# Mutating a nanobody against the metallochaperone ArsD

The target is the arsenite efflux transporter metallochaperone ArsD from Jeotgalibacillus.

Target sequence: MKKIQIFDPAMCCSTGVCGTSFDPDLPRVASVVSFLKQKNYPIERFNLTSEPHRFVENKTVQEALAKNPEGLPFTLVEGVIVQEGTYLSNQAFSEVTGIAADQFPSAGDAPKQKIRLSIQ

Starting nanobody, numbered sequentially along the chain: QVQLVESGGGLVQAGDSLTLSCAASGRTSIILALGWFRQHPGKEREFVASIYAHADYPYYADSVKGRFTISRDDVKNMVYLQMNSLKPEDTAVYYCAASRGLLEIPTEEEVDYWGQGTQVTVSS

This is the structural model for those sequences.
Amino acid sequence: MKKIQIFDPAMCCSTGVCGTSFDPDLPRVASVVSFLKQKNYPIERFNLTSEPHRFVENKTVQEALAKNPEGLPFTLVEGVIVQEGTYLSNQAFSEVTGIAADQFPSAGDAPKQKIRLSIQ
Amino acid sequence: QVQLVESGGGLVQAGDSLTLSCAASGRTSIILALGWFRQHPGKEREFVASIYAHADYPYYADSVKGRFTISRDDVKNMVYLQMNSLKPEDTAVYYCAASRGLLEIPTEEEVDYWGQGTQVTVSS
């Protein structure tokens, strides 16, 4: 299995607080990461505000940030950056993981429907 | 691209406190670390303190630990150096510094942007 690592930009991505420009796919990617972890797929996700040491200790990430400090998020597959500035699509996650694309949640798959348990 | 402007330097007595301020302007989104260096007469600039631009991880030179505190205000794009219990040995020109790298203790060569410097003089 190819290890996936996602390095998020500061604060606004992980907490939902908006103050910078973020990829509108945040709910989708959060759902994909949760799905892959449930299947015991090797995937990690780090946020710059809470876990800057993870960015510093990864030489690939550290060098990429030095070259482009605005380049986050980064997605690494087997230690190599495969995506900068945005997150992988569900198709790209399927290609990396070998898991069929239709198994992945999409933007809007999150349960938004109200639960109606009783009529009176 | 990024401009750094220091203020707050001056002449004080040993034991006094002083606060330096640094205003960052321009394309500050490329800055991942901010800090202070100082230069004693006839010597190279030396590291004083740093902080990540987006995380509260301050670092200090041993000579100032416990006396100096670095802080930041992200909304105002300000970084501060609170200097307490000042000694004559703290006399130097203090420079605001910024780096595009996510660095704990940057070397002088790893600093991408410098302020003009502000003189701090501590008399006995």

All structures and effects on binding described here are computed, and none has been tested by experiment.

1. The first variant combines L32Q in CDR1 with H54F in CDR2 and ranks far worse than the starting design. Originally, the binder's Leu32 rests against target Leu65 and Pro69, while its His54 lies against target Ala10 and Leu48 and makes a backbone hydrogen bond to Thr49. The variant cannot be placed reliably on ArsD. A polar amide may suit the nonpolar Leu65 patch poorly, but either mutation could be responsible.

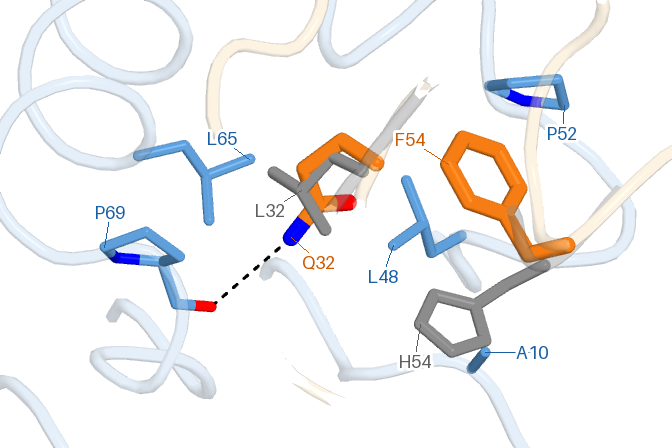
L32Q and H54F near target Ala10, Leu48, Leu65 and Pro69, with old side chains in gray, new ones in orange and target residues in blue. In every panel, a dashed line is a polar contact in that particular model; the discussion ignores those that don't recur across predictions.

2. With Y52G and H54Y, the nanobody is expected to be a much weaker binder. Glycine removes the ring that binder Tyr52 lays against target Pro52, and tyrosine puts a larger ring where His54 meets target Ala10 and Leu48. No dependable binding position emerges. Aromatic rings often stack well on proline, so lost stacking is one plausible cause, and crowding at position 54 is another.

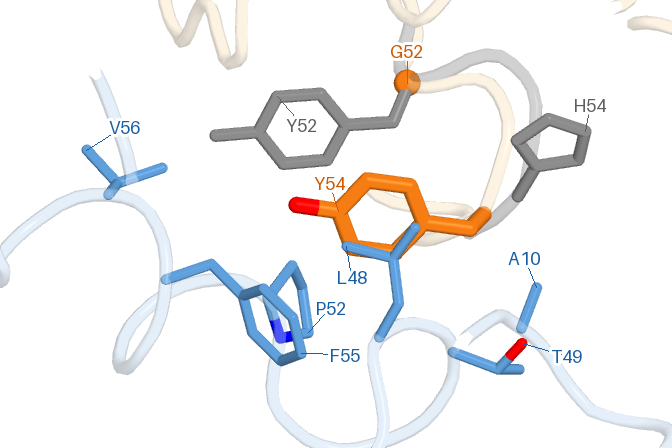
Y52G and H54Y overlaid on the earlier design's pose, near target Ala10, Leu48, Thr49 and Pro52.

3. Together, Y52D, A55G and L102D make binding far less likely, by the model. The binder's Tyr52 and Ala55 both touch target Pro52, with Ala55 also reaching Thr49, and Leu102 in CDR3 sits among target Leu48, Phe55 and Val56. The new contacts are uncertain. Burying charged aspartates against such nonpolar surfaces is probably costly, although no single mutation is isolated.

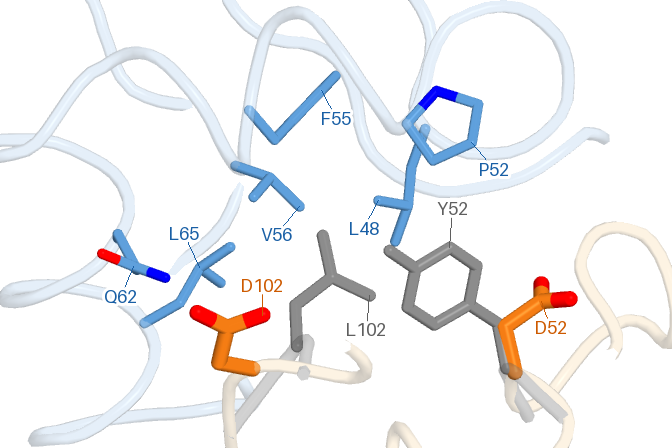
Y52D and L102D overlaid on the earlier design's pose, near target Leu48, Pro52, Phe55 and Val56.

4. The CDR3 mutation L103E ranks worse than the starting design. Leu103 only grazes target Gln62, yet the glutamate variant has no well-defined position on ArsD. With so little contact to lose, the cost may come from adding a negative charge at the edge of the interface.

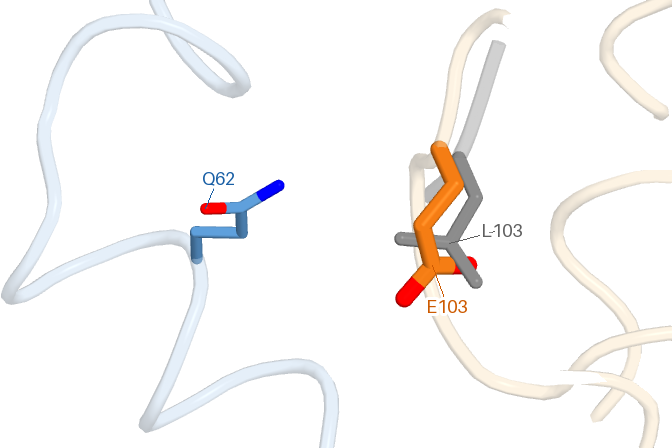
L103E beside target Gln62.

5. A weaker binder is expected from R27N in CDR1. Arg27 forms a salt bridge with target Glu70, which the shorter, neutral asparagine cannot reproduce. The variant's contacts are unresolved, but loss of this charge pair is the likely explanation.

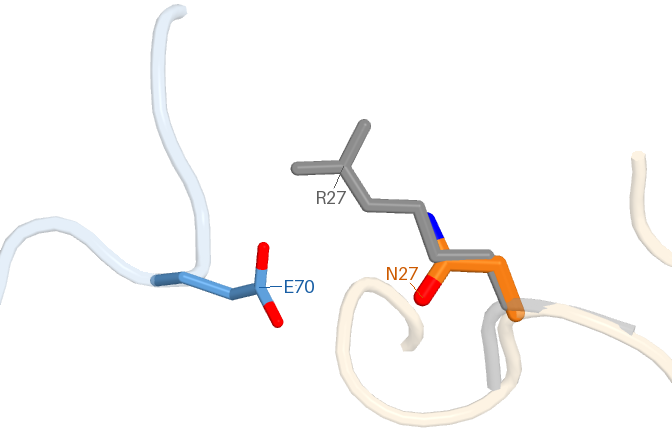
R27N beside target Glu70.

6. Pairing R27E with A55P gives a variant that ranks far worse. Glutamate reverses the charge that faces target Glu70. Proline replaces the alanine lying against target Thr49 and Pro52, and it restricts the backbone of CDR2. Repulsion and loop distortion are both reasonable suspects, though the modeled complex is too uncertain to show either.

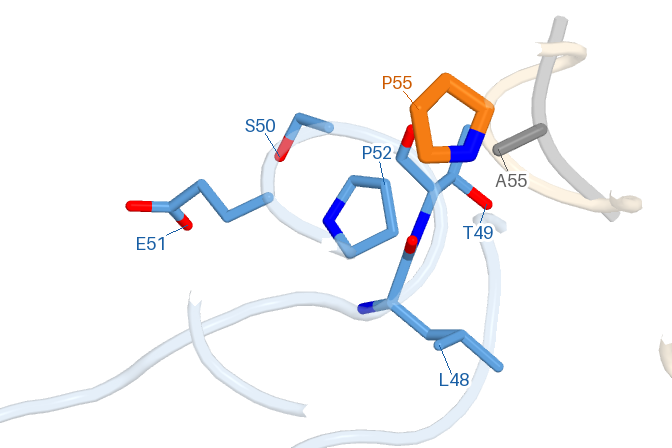
A55P overlaid on the earlier design's pose, near target Thr49, Ser50, Glu51 and Pro52.

7. The model finds a variant carrying Y57F, R100W and L103T much less likely to bind. Beforehand, binder Tyr57 touches target Pro52, Leu103 brushes target Gln62, and Arg100 lies against target Pro69 while hydrogen bonding to the Lys67 backbone. Afterward, no arrangement is convincing. Rigid tryptophan may be unable to match arginine's reach toward the backbone, but the other mutations could contribute.

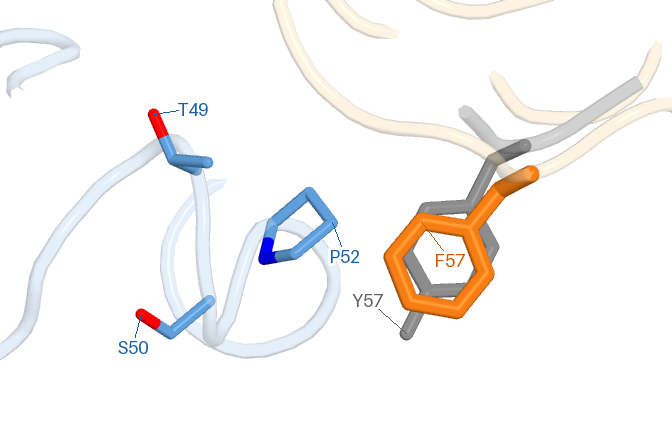
Y57F near target Thr49, Ser50 and Pro52.

8. On its own, L32V ranks far worse, leaving the starting sequence as the best design so far. Leu32 spans target Leu65 and Pro69, whereas the valine variant cannot be positioned with confidence. Valine is also hydrophobic, but it is shorter and branches closer to the backbone. The site therefore appears to depend on reach and shape as well as nonpolar character.

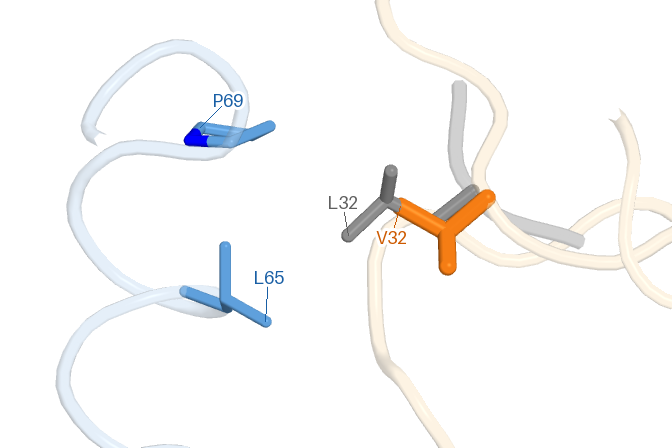
L32V beside target Leu65 and Pro69.

9. A33V in CDR1 and G101H in CDR3 yield what is expected to be a stronger binder. Neither original residue has a consistent contact with ArsD. Val33 still has none, but His101 now rests against target Ala66. This added contact may explain the gain, although valine could act indirectly within the nanobody. Both mutations are carried forward.

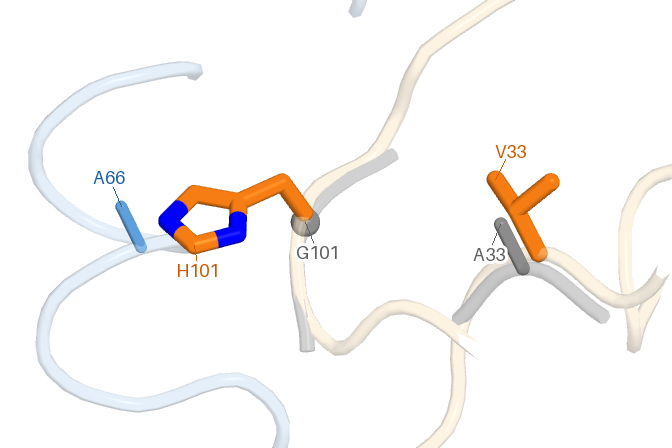
A33V and G101H, shown with target Ala66.

10. H101A ranks about level with the best design so far. Alanine only skims target Ala66, where histidine makes fuller contact, so the histidine ring seems to contribute little. The previous gain may instead reflect Val33, or a steadier loop once flexible glycine is replaced. His101 is retained.

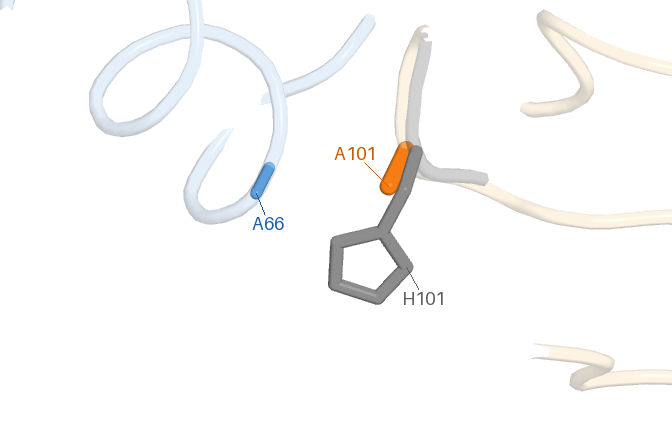
H101A beside target Ala66.

11. Binding becomes much less likely, by the model, with Y59I and H101F. Tyr59 in CDR2 has only a glancing contact with target His53, and binder His101 touches target Ala66. The variant finds no clear placement. These modest contacts do not explain so large a loss, and the effects of the two mutations cannot be separated.

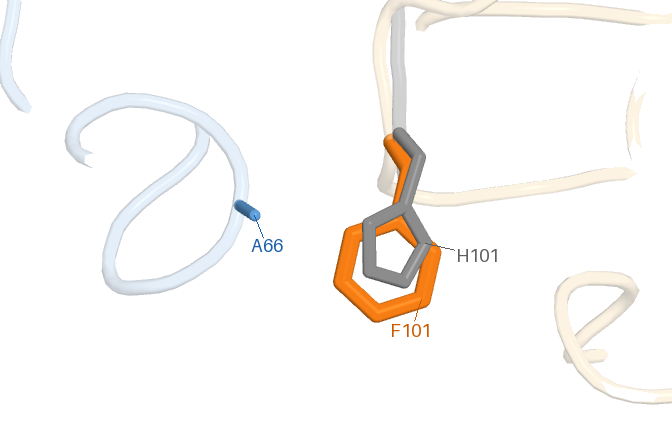
H101F beside target Ala66.

12. The variant with L103G ranks better and becomes the best design so far. At this stage Leu103 has no persistent target contact, and Gly103 only brushes target Val56, so direct contact explains little. Removing the side chain may let CDR3 settle more comfortably against ArsD. That reading also fits the poorer result with glutamate, which keeps much of the bulk and adds a charge.

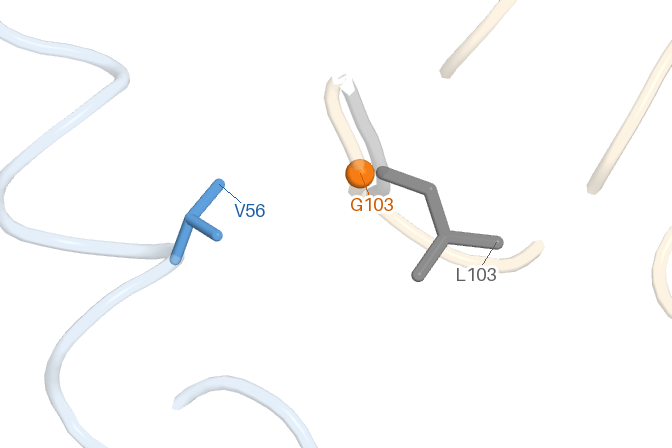
L103G near target Val56.

13. Introducing S29H and H101V is expected to weaken binding greatly. Like the serine it replaces in CDR1, His29 touches and hydrogen bonds to target Glu70. Val101 grazes target Ala66, as His101 now does in the best design so far. The visible loss is elsewhere, as binder Leu32 no longer meets target Pro69. A larger residue at position 29 may shift CDR1, though an effect of valine cannot be excluded.

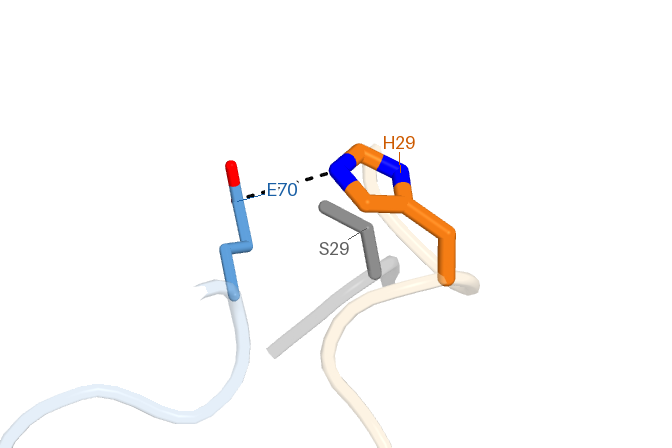
S29H beside target Glu70.

14. The combination of S29A, L32I and E104F ranks far worse. Alanine lacks the hydroxyl of Ser29, a hydrogen-bond partner of target Glu70, and isoleucine changes the branching of the side chain facing target Leu65 and Pro69. Glu104 in CDR3 has no regular target contact to lose. The CDR1 mutations thus offer the more direct explanation, but no trustworthy complex is available to confirm it.

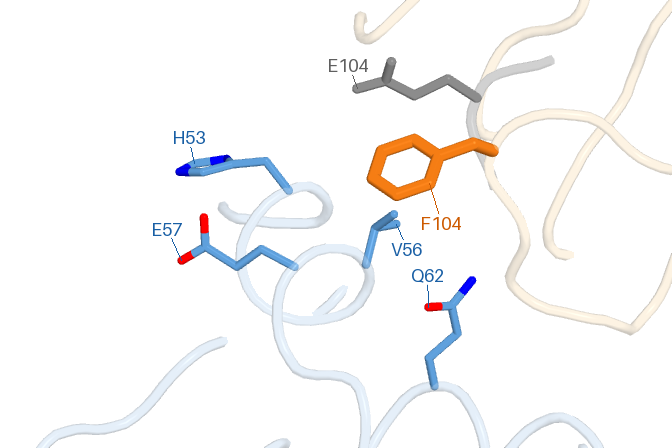
E104F near target His53, Val56, Glu57 and Gln62.

15. With Y57T, H101R and E110Y, the nanobody is more likely to bind, by the model, and all three mutations are kept. Where His101 only grazes target Ala66, Arg101 lies against Gln62 and Ala66 and hydrogen bonds to Gln62. Its neighbor Arg100 gains a hydrogen bond to the target backbone at Ala66 and recovers the one to Lys67 seen at the start. In exchange, Thr57 loses the hydrogen bond that Tyr57 makes by now to the target's Ser50 backbone and scarcely reaches Pro52, while binder Tyr52 loses contact with target Val56. Position 110 in CDR3 makes no lasting contact before or after. Arginine's long chain and polar tip plausibly suit this target helix, but its contribution is not isolated.

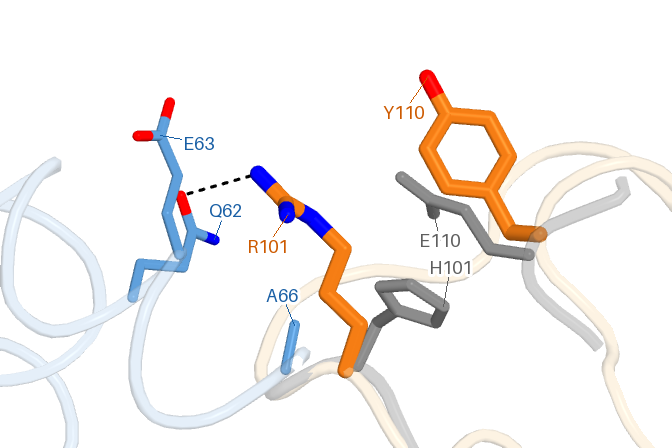
H101R and E110Y, shown with target Gln62, Glu63 and Ala66.

16. A much weaker binder is predicted for I30S in CDR1. Ile30 covers target Pro69 and Glu70, which the small, polar serine hardly reaches. In CDR3, Arg100 also loses its hydrogen bonds to the target backbone at Ala66 and Lys67. The bulk of isoleucine therefore seems to provide local packing and to help hold a second loop in position on the target.

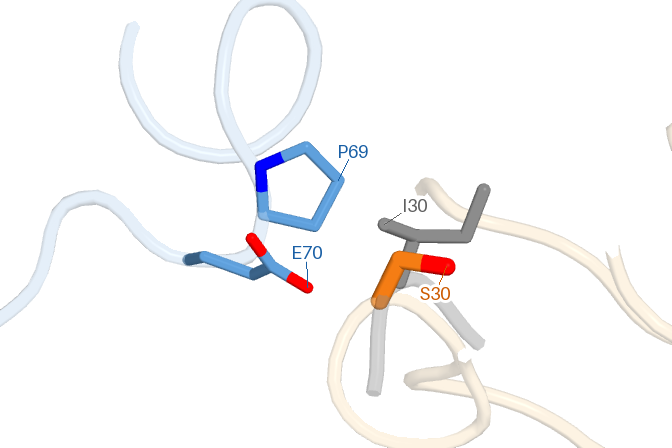
I30S beside target Pro69 and Glu70.

17. S29P ranks far worse than the best design so far. Ser29 sits against target Glu70 and hydrogen bonds to it, whereas the proline variant has no reliable fit to ArsD. Proline offers neither a hydroxyl nor a backbone NH to a carboxylate, and its ring may also bend CDR1 out of shape.

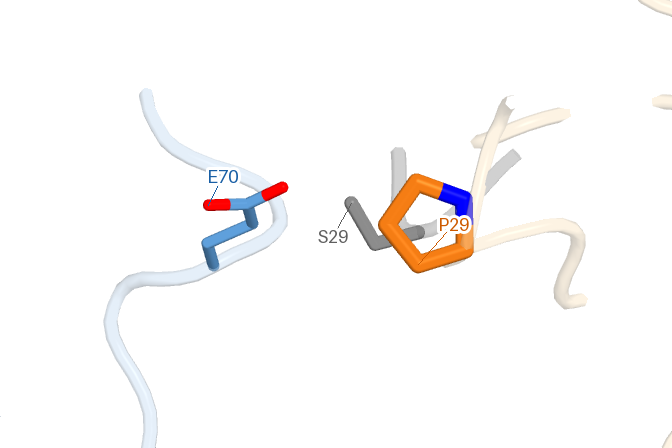
S29P beside target Glu70.

18. A variant with H54S and R101L is far less likely to bind, according to the model. Serine removes the ring that lies against target Ala10 and Leu48, and leucine's side chain cannot replace the hydrogen bond from Arg101 to target Gln62. The resulting interface is unresolved, so the cost could arise at either site or both.

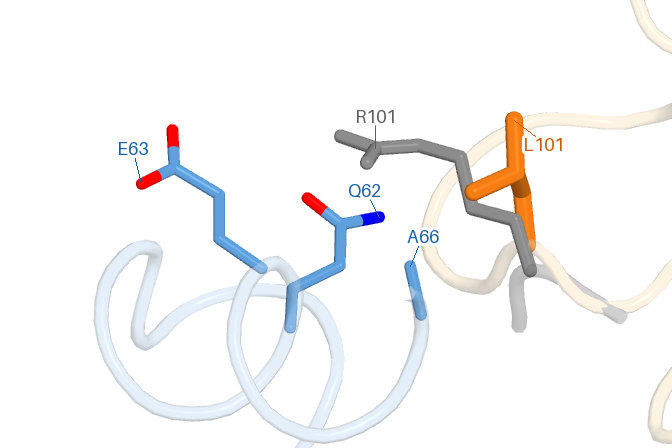
R101L overlaid on the earlier design's pose, near target Gln62, Glu63 and Ala66.

The best design overall is variant 15, which differs from the start by A33V, Y57T, G101R, L103G and E110Y. It ranks far better than the starting nanobody, and its interface is predicted with moderate confidence.

Final sequence: QVQLVESGGGLVQAGDSLTLSCAASGRTSIILVLGWFRQHPGKEREFVASIYAHADTPYYADSVKGRFTISRDDVKNMVYLQMNSLKPEDTAVYYCAASRRLGEIPTEEYVDYWGQGTQVTVSS

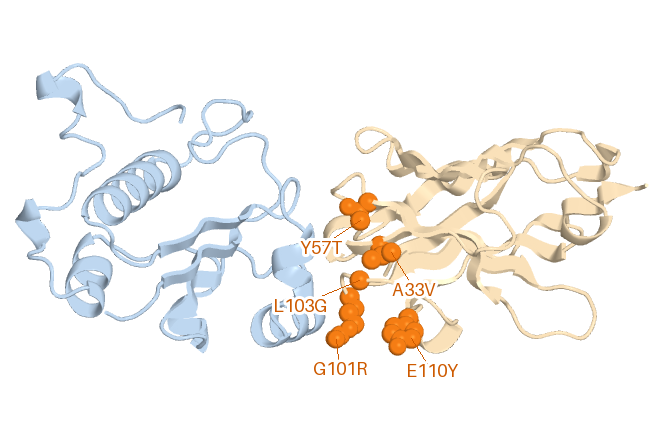
The whole final complex, with the target in pale blue, the binder in pale orange and side chains that differ from the start as orange spheres.

Against ArsD, the predictions favor a CDR1 that combines polar and nonpolar contacts. Target Glu70 is best met by a positive side chain at binder position 27 and a small hydrogen-bond donor at 29. Binder Ile30 and Leu32 supply hydrophobic bulk around target Pro69, with Leu32 also reaching Leu65. These preferences are the best supported, because a single mutation at each position worsens the ranking.

In CDR3, the predictions favor Arg100 to bond with the target backbone at Ala66 and Lys67, Arg101 to reach target Gln62, and nonpolar Leu102 against target Val56 and Leu65, followed by glycine at 103. In CDR2, they favor keeping aromatic Tyr52 and small Ala55 against target Pro52, and His54 against target Ala10 and Leu48. Apart from Gly103, these choices rest on variants with several mutations and are less certain, as is any benefit from Val33, Thr57 or Tyr110.

The modeled results argue against shortening the binder's side chains at 30 and 32, removing the positive charge at 27, and placing proline at 29 or glutamate at 103. More tentatively, they disfavor acidic residues at 52 and 102, where the target presents a nonpolar surface.